# Side-chain swaps in a minibinder for a Providencia HicB-like antitoxin

The target is the HicB-like antitoxin of toxin-antitoxin system domain-containing protein from Providencia.

Target sequence: MFTYPVKLEKDKATGMYVASCRDLPLMNSVGDSIQCTLQESIHGLVTAVSIEIDEGRTIPSGSKIKNGEYAIPLPEWVATKASLHNAMIESGLQNTE

Starting binder sequence: MSVKELKEEARKELYEEISKLLEDEEEVERGVDFLMELIEAQDDEEQIEELVKEIIEDIRNNPNFKEKLKERLSQ

Predicted complex (target, then binder):
Amino acid sequence: MFTYPVKLEKDKATGMYVASCRDLPLMNSVGDSIQCTLQESIHGLVTAVSIEIDEGRTIPSGSKIKNGEYAIPLPEWVATKASLHNAMIESGLQNTE
Amino acid sequence: MSVKELKEEARKELYEEISKLLEDEEEVERGVDFLMELIEAQDDEEQIEELVKEIIEDIRNNPNFKEKLKERLSQ
Repeated sequence: MFTYPVKLEKDKATGMYVASCRDLPLMNSVGDSIQCTLQESIHGLVTAVSIEIDEGRTIPSGSKIKNGEYAIPLPEWVATKASLHNAMIESGLQNTE
Repeated sequence: MSVKELKEEARKELYEEISKLLEDEEEVERGVDFLMELIEAQDDEEQIEELVKEIIEDIRNNPNFKEKLKERLSQ
């Protein structure tokens, strides 16, 4: 459910990779290798999800992986937090204070 | 090769390479498991092959790989 499509683009001028996620526009990570950048994208996804939760927004499910994208799962504890948050929003139990 | 076969082959290759870097069998197992996390998440053969290739090249050519891996395993 919370596995996201992450796209890598290589910056020709610097040789660095930049990761982005079309489901979570706040996610951005950089690194000097594919593996490093994908590892950093896990932290980027966690940060993006945390911000969305703080803003009271529903956490989207990951879109279907398209050709060339990497599948990056949220850590289990974050996925659990996102699920609970979404359930509270859906039920109207979330307090605005 | 199937996605399943590629992942099995990747684990074997990683184990072989990490065993050359680390002496403690428990640390070898943890290192391989850590590196396999991203690979296990993939369902695309091309992405698995590219990711495995990049990791193996880094193990073989990066003199700092051992220390970086040990740092990640400690945290």

All structures and binding changes here were predicted by computer, with nothing measured at the bench.

## Step 1: Tryptophan in place of Gln42

Tryptophan in place of the binder's Gln42 was predicted to weaken binding greatly. From its loop, glutamine had rested against target Tyr70 and Ala71 and hydrogen-bonded to the Ala71 backbone. The variant could not be placed reliably, perhaps because a bulky ring cannot reproduce an amide's fit against that strand. The starting design remained the baseline.

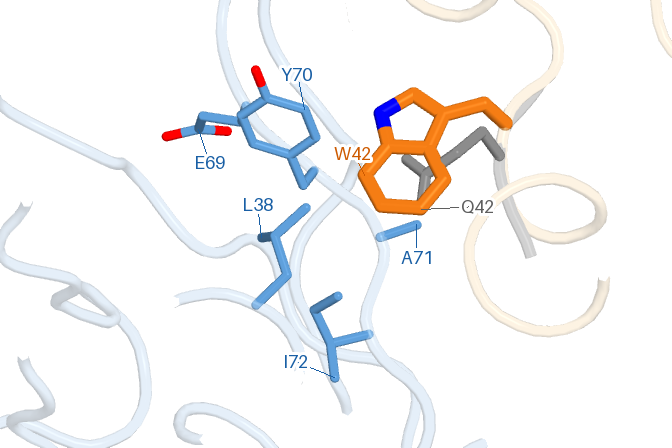
Tryptophan (orange) in place of Gln42 (gray), with target residues in blue, including Tyr70, Ala71 and Ile72. Here and below, any dashes link polar atoms that lie close in one sampled model; only those that persist from model to model count as bonds in the text.

## Step 2: Glycine in place of Leu38

Glycine in place of Leu38, in the binder's second helix, was computed to be highly unfavorable. Leucine had packed against the target's own Leu38 and Gln39, whereas the variant had no dependable binding pose. Glycine probably removed needed hydrophobic bulk and may also have loosened the helix.

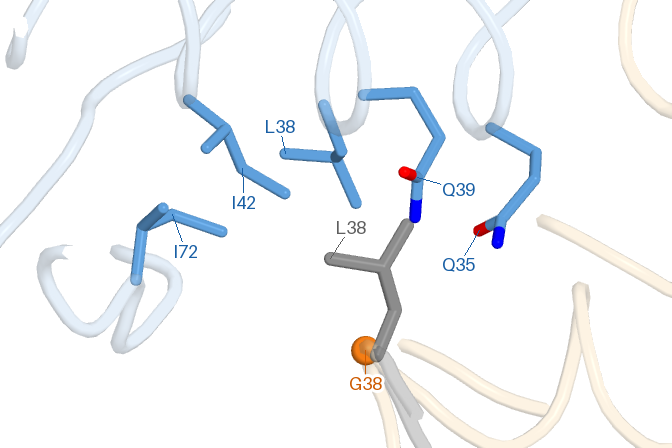
Glycine in place of binder Leu38, near target Leu38, Gln39 and Ile42.

## Step 3: Lysine in place of Glu54

In the binder's third helix, lysine in place of Glu54 was predicted to destabilize the complex. Glutamate had contacted target Ser33 and Ile34 and hydrogen-bonded to the Gln35 backbone; with lysine, the pose became uncertain. Backbone NH groups at the start of a helix, as here on the target, welcome an oxygen acceptor, so a positive amine was likely a poor match.

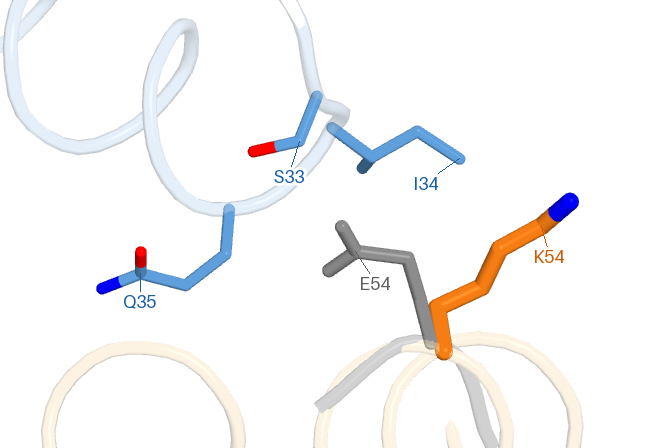
Lysine in place of Glu54, laid onto the earlier design's pose beside target Ser33, Ile34 and Gln35.

## Step 4: Glycine in place of Asp44

Glycine in place of Asp44, in a binder loop, left predicted binding about the same. Aspartate had only grazed target Asn67, and glycine made no lasting contact. Binder Gln47 traded target Gly68 and Tyr70 for Ile65, while binder Leu35 and Leu51 gained packing on target Gln35 and Tyr70, respectively. These shifts may have offset one another, and the swap was not kept.

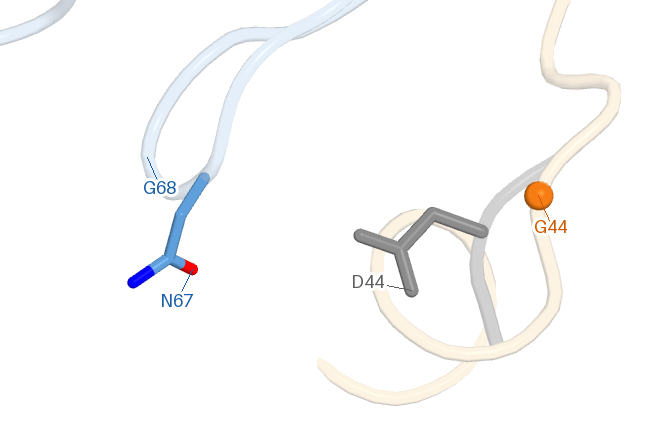
Glycine in place of Asp44, near target Asn67 and Gly68.

## Step 5: Leucine in place of Ile55

Leucine in place of Ile55, on the binder's third helix, was computed to be roughly neutral. Both residues packed against target Gln35, as suits two hydrophobic side chains of equal size, although binder Glu54 lost its hydrogen bond to the Gln35 backbone. The baseline retained isoleucine.

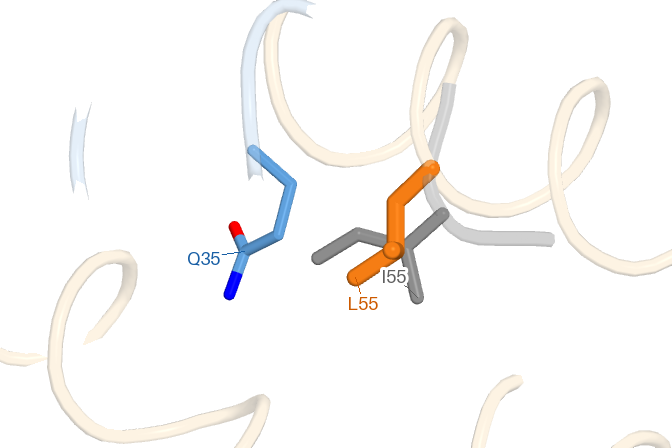
Leucine in place of Ile55, beside target Gln35.

## Step 6: Isoleucine in place of Leu51

One turn earlier on that helix, isoleucine in place of binder Leu51 was predicted to destabilize the complex severely. Leucine had leaned on target Gln35, but the variant found no convincing pose. The two residues differ only in branching, so shape may have mattered, though the contacts did not reveal how.

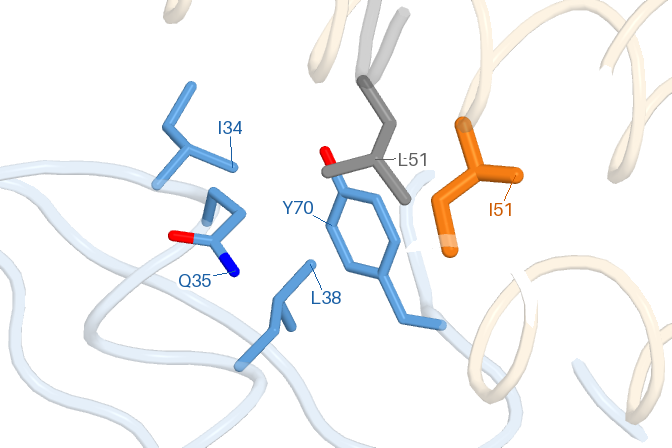
Isoleucine in place of Leu51, near target Ile34, Gln35, Leu38 and Tyr70.

## Step 7: Serine in place of Glu54

Serine in place of the binder's Glu54 was predicted to strengthen binding substantially. It kept the packing on target Ile34 while giving up glutamate's Ser33 contact and hydrogen bond to the Gln35 backbone, so added contacts did not explain the gain. Given the lysine result, a small, uncharged side chain may simply fit the start of the target helix better than a long, charged one. This design became the baseline.

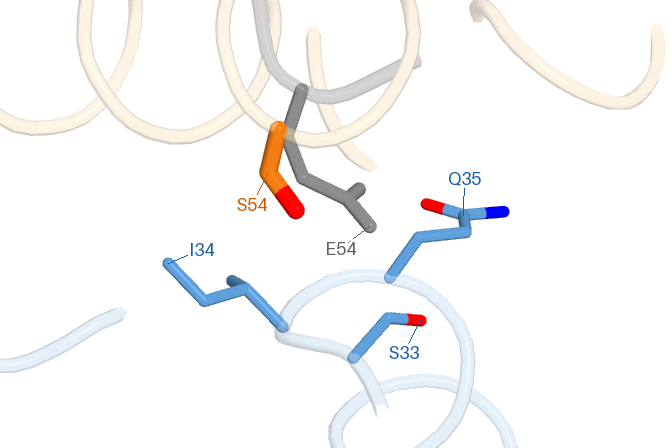
Serine in place of Glu54, beside target Ser33, Ile34 and Gln35.

## Step 8: Glycine in place of Leu51

Glycine in place of binder Leu51 was computed to be very unfavorable. Leucine's packing on target Gln35 gave way to an uncertain pose. Removing the entire side chain may have left a gap and made the third helix too flexible.

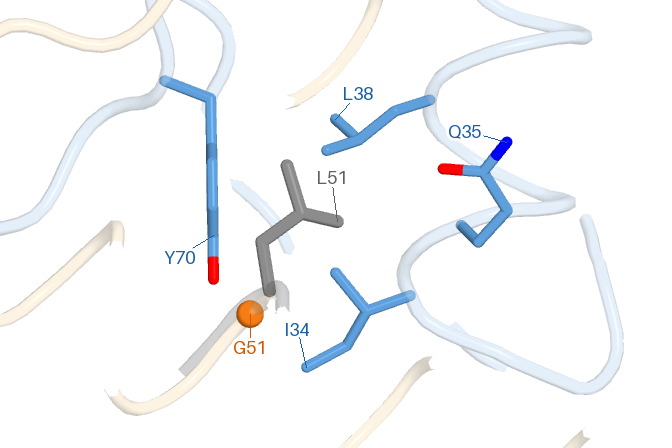
Glycine in place of Leu51, laid onto the earlier design's pose near target Gln35, Leu38 and Tyr70.

## Step 9: Glutamate in place of Leu38

Glutamate in place of binder Leu38 was predicted to weaken binding sharply. It still packed against target Leu38 and Gln39, and even added hydrogen bonds to Gln35 and Gln39. Those bonds probably could not repay the cost of stripping water from a charged group beside a hydrophobic surface.

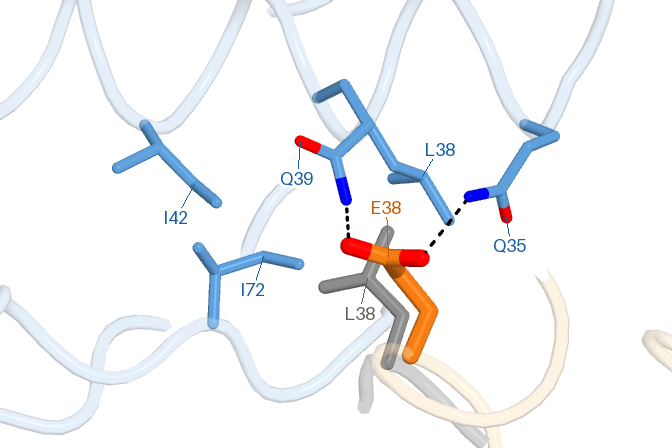
Glutamate in place of binder Leu38, near target Gln35, Leu38 and Gln39.

## Step 10: Leucine in place of Gln42

With leucine in place of binder Gln42, the complex was predicted to be far less stable. Glutamine's hold on target Tyr70 and Ala71 was replaced by no reliable pose. Leucine is close to glutamine in size but has no polar tip, which suggested that the bond to the Ala71 backbone mattered.

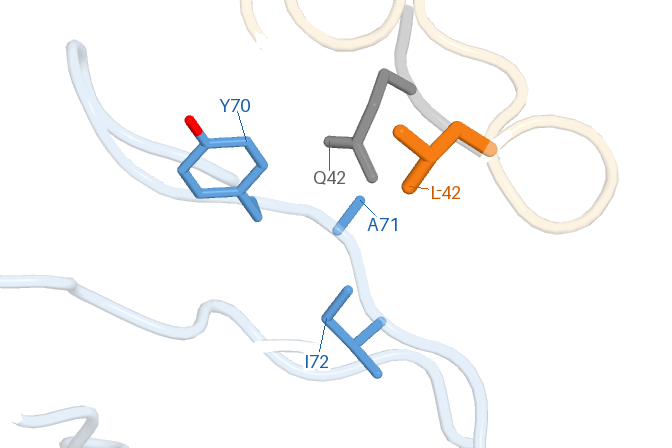
Leucine in place of Gln42, near target Tyr70, Ala71 and Ile72.

## Step 11: Glutamine in place of Lys68

Glutamine in place of Lys68, in the binder's fourth helix, made little difference to computed binding. Lysine had just brushed target Asp32, and glutamine had no consistent partner. The opposite charges apparently contributed little at this fringe, and lysine stayed.

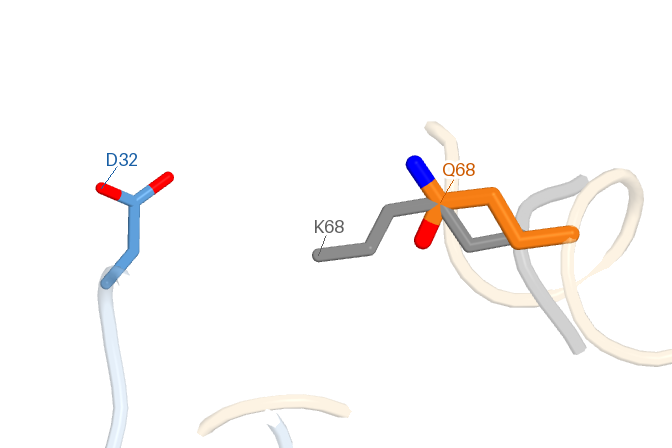
Glutamine in place of Lys68, near target Asp32.

## Step 12: Alanine in place of Leu38

Alanine in place of binder Leu38 was computed to be strongly unfavorable. It scarcely reached target Leu38 and lost Gln39. Binder Leu51 moved from target Gln35 to target Leu38, binder Leu35 picked up Gln35, and binder Gln47 gained a hydrogen bond to the target's Glu69 backbone, without making up the loss. Since alanine suits helices, missing bulk was the likelier problem.

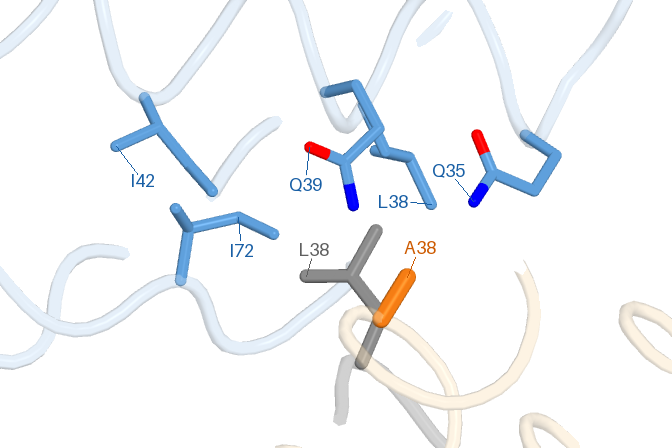
Alanine in place of binder Leu38, near target Leu38, Gln39 and Ile42.

## Step 13: Serine in place of Gln47

Serine in place of Gln47, on the binder's third helix, was predicted to weaken binding considerably. Glutamine had lain along target Gly68, Glu69 and Tyr70, hydrogen-bonding to the Gly68 backbone and to Tyr70. Serine only skimmed Glu69 and Tyr70, and the pose shifted. Although polar, it was probably too short to make those bonds.

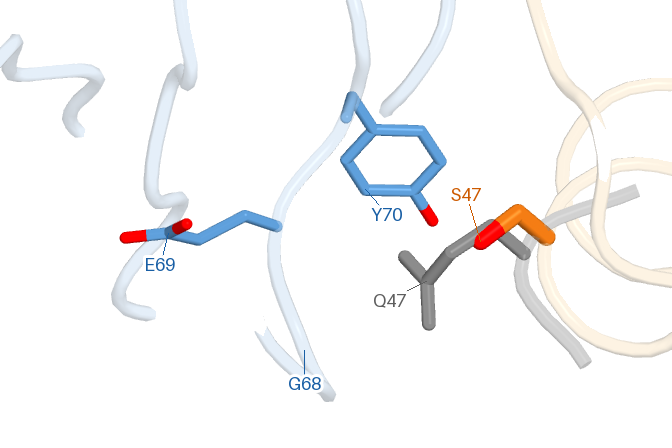
Serine in place of Gln47, near target Gly68, Glu69 and Tyr70.

## Step 14: Aspartate in place of Asn62

Aspartate in place of Asn62, in a binder loop, was predicted to stabilize the complex markedly. Neither residue touched the target consistently, but binder Asp58 gained a hydrogen bond to target Ser33. The effect was presumably indirect, perhaps through a change in how the loop held the end of the third helix. The swap joined Ser54 in the baseline.

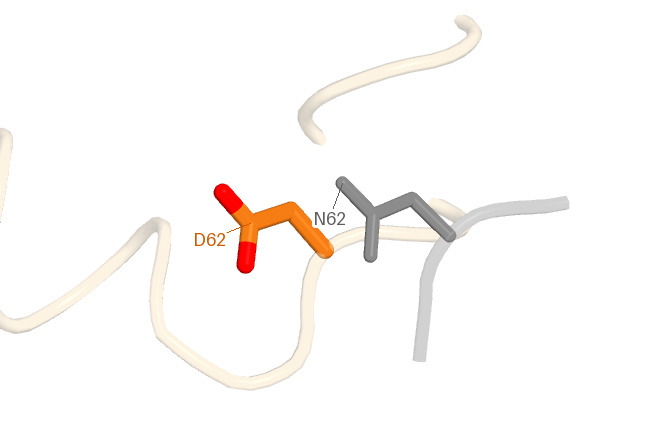
Aspartate in place of Asn62, with no target residue close enough to be drawn.

## Step 15: Threonine in place of Leu51

Threonine in place of binder Leu51 left the complex's predicted stability essentially unchanged. It gave up packing on target Gln35 and lightly touched target Leu38 and Tyr70. Binder Ser54 gained contact with Gln35, perhaps compensating, while binder Gln47 lost its hydrogen bond to Tyr70. Threonine branches as isoleucine does, so branching alone could not explain step 6, though the baseline had changed since then. Leucine was retained.

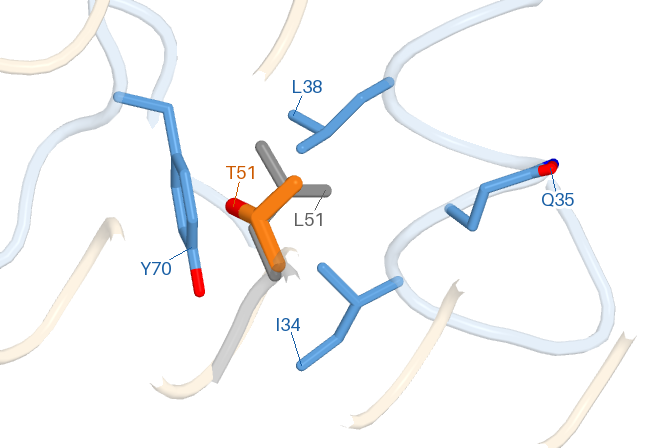
Threonine in place of Leu51, near target Gln35, Leu38 and Tyr70.

## Step 16: Proline in place of Gln42

Proline in place of binder Gln42 was computed to be deeply unfavorable. Where glutamine had engaged target Tyr70 and Ala71, the variant offered no trustworthy pose. Proline lacks the amide that tryptophan and leucine also lacked, and it may have distorted the loop as well.

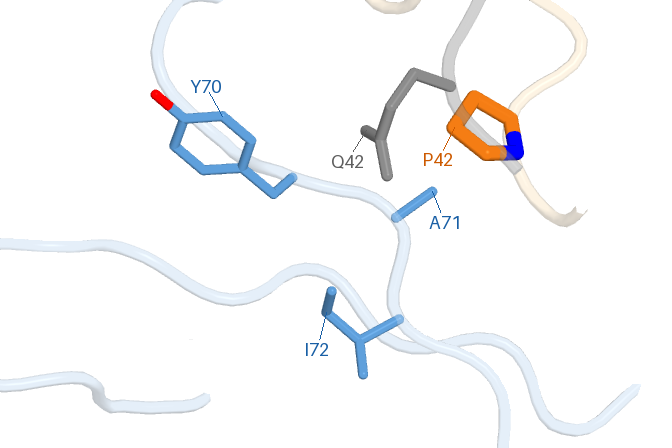
Proline in place of Gln42, near target Tyr70, Ala71 and Ile72.

## Step 17: Methionine in place of Leu38

Methionine in place of binder Leu38 was predicted neither to strengthen nor to weaken binding appreciably. It preserved packing on target Leu38 and Gln39 and exchanged Ile42 for Ile72, while binder Leu51 lost contact with target Gln35. Unlike glycine, alanine or glutamate, methionine is both sizable and hydrophobic, which likely explained the tolerance. The baseline kept leucine.

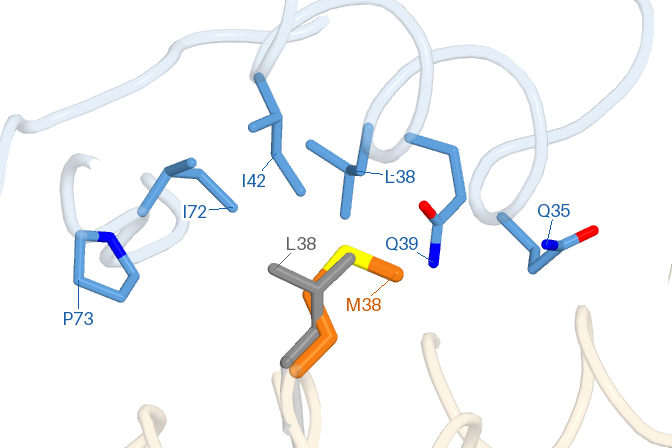
Methionine in place of binder Leu38, near target Leu38, Gln39, Ile42 and Ile72.

## Step 18: Proline in place of Glu50

Proline in place of Glu50, in the binder's third helix, was computed to be about neutral. Both residues made only glancing contact with target Ile34 and Tyr70. Binder Gln47 lost its hydrogen bond to Tyr70, and binder Leu51 its packing on target Gln35. Proline often disrupts helices, and the contacts did not explain why it was tolerated. It was not carried forward.

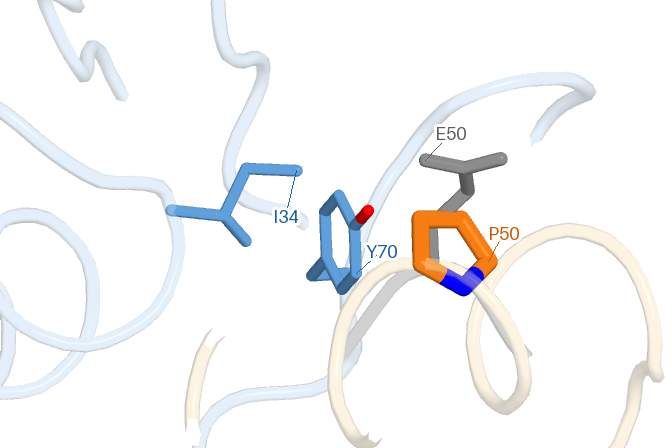
Proline in place of Glu50, near target Ile34 and Tyr70.

## The final design

The best design carried serine in place of Glu54 and aspartate in place of Asn62. It was predicted to bind far more strongly than the starting design, with a confidently modelled interface.

Final binder sequence: MSVKELKEEARKELYEEISKLLEDEEEVERGVDFLMELIEAQDDEEQIEELVKSIIEDIRNDPNFKEKLKERLSQ

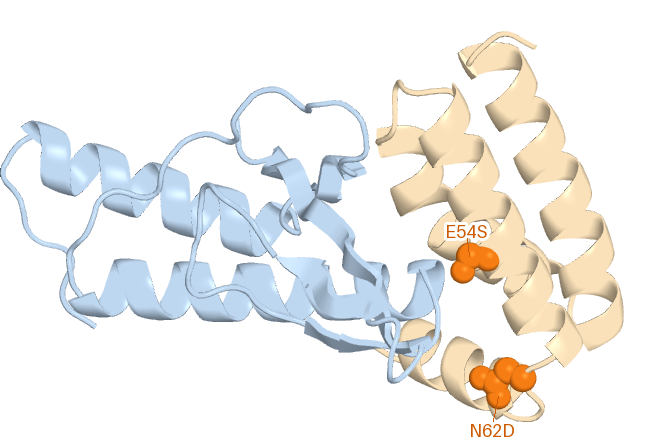
The final complex, with the target pale blue, the binder pale orange and the side chains that differ from the start as orange spheres.

## What this target wants from a binder

The predictions favor a sizable hydrophobic side chain, leucine or methionine, at binder position 38, against target Leu38 and Gln39. They favor glutamine at binder positions 42 and 47, where it reaches the backbones of target Ala71 and Gly68, respectively, and packs on Tyr70.

At the start of the target helix, they favor a small polar residue at binder position 54: in the final model, Ser54 hydrogen-bonded to the backbones of target Ile34 and Gln35. Nearby, binder position 51 accepted leucine or threonine, and position 55 isoleucine or leucine. Aspartate was favored at binder position 62, apparently acting indirectly as Asp58 bonded to target Ser33.

Binder Phe34 on target Gln39, Ala41 on target Pro73, and a salt bridge from binder Arg72 to target Glu40 completed the modelled interface, but were never varied. The single swaps at binder positions 44, 50 and 68 mattered little.

On the binder, the predictions argue against tiny or acidic residues at 38, losing the amide at 42, shortening 47, isoleucine or glycine at 51, and lysine at 54.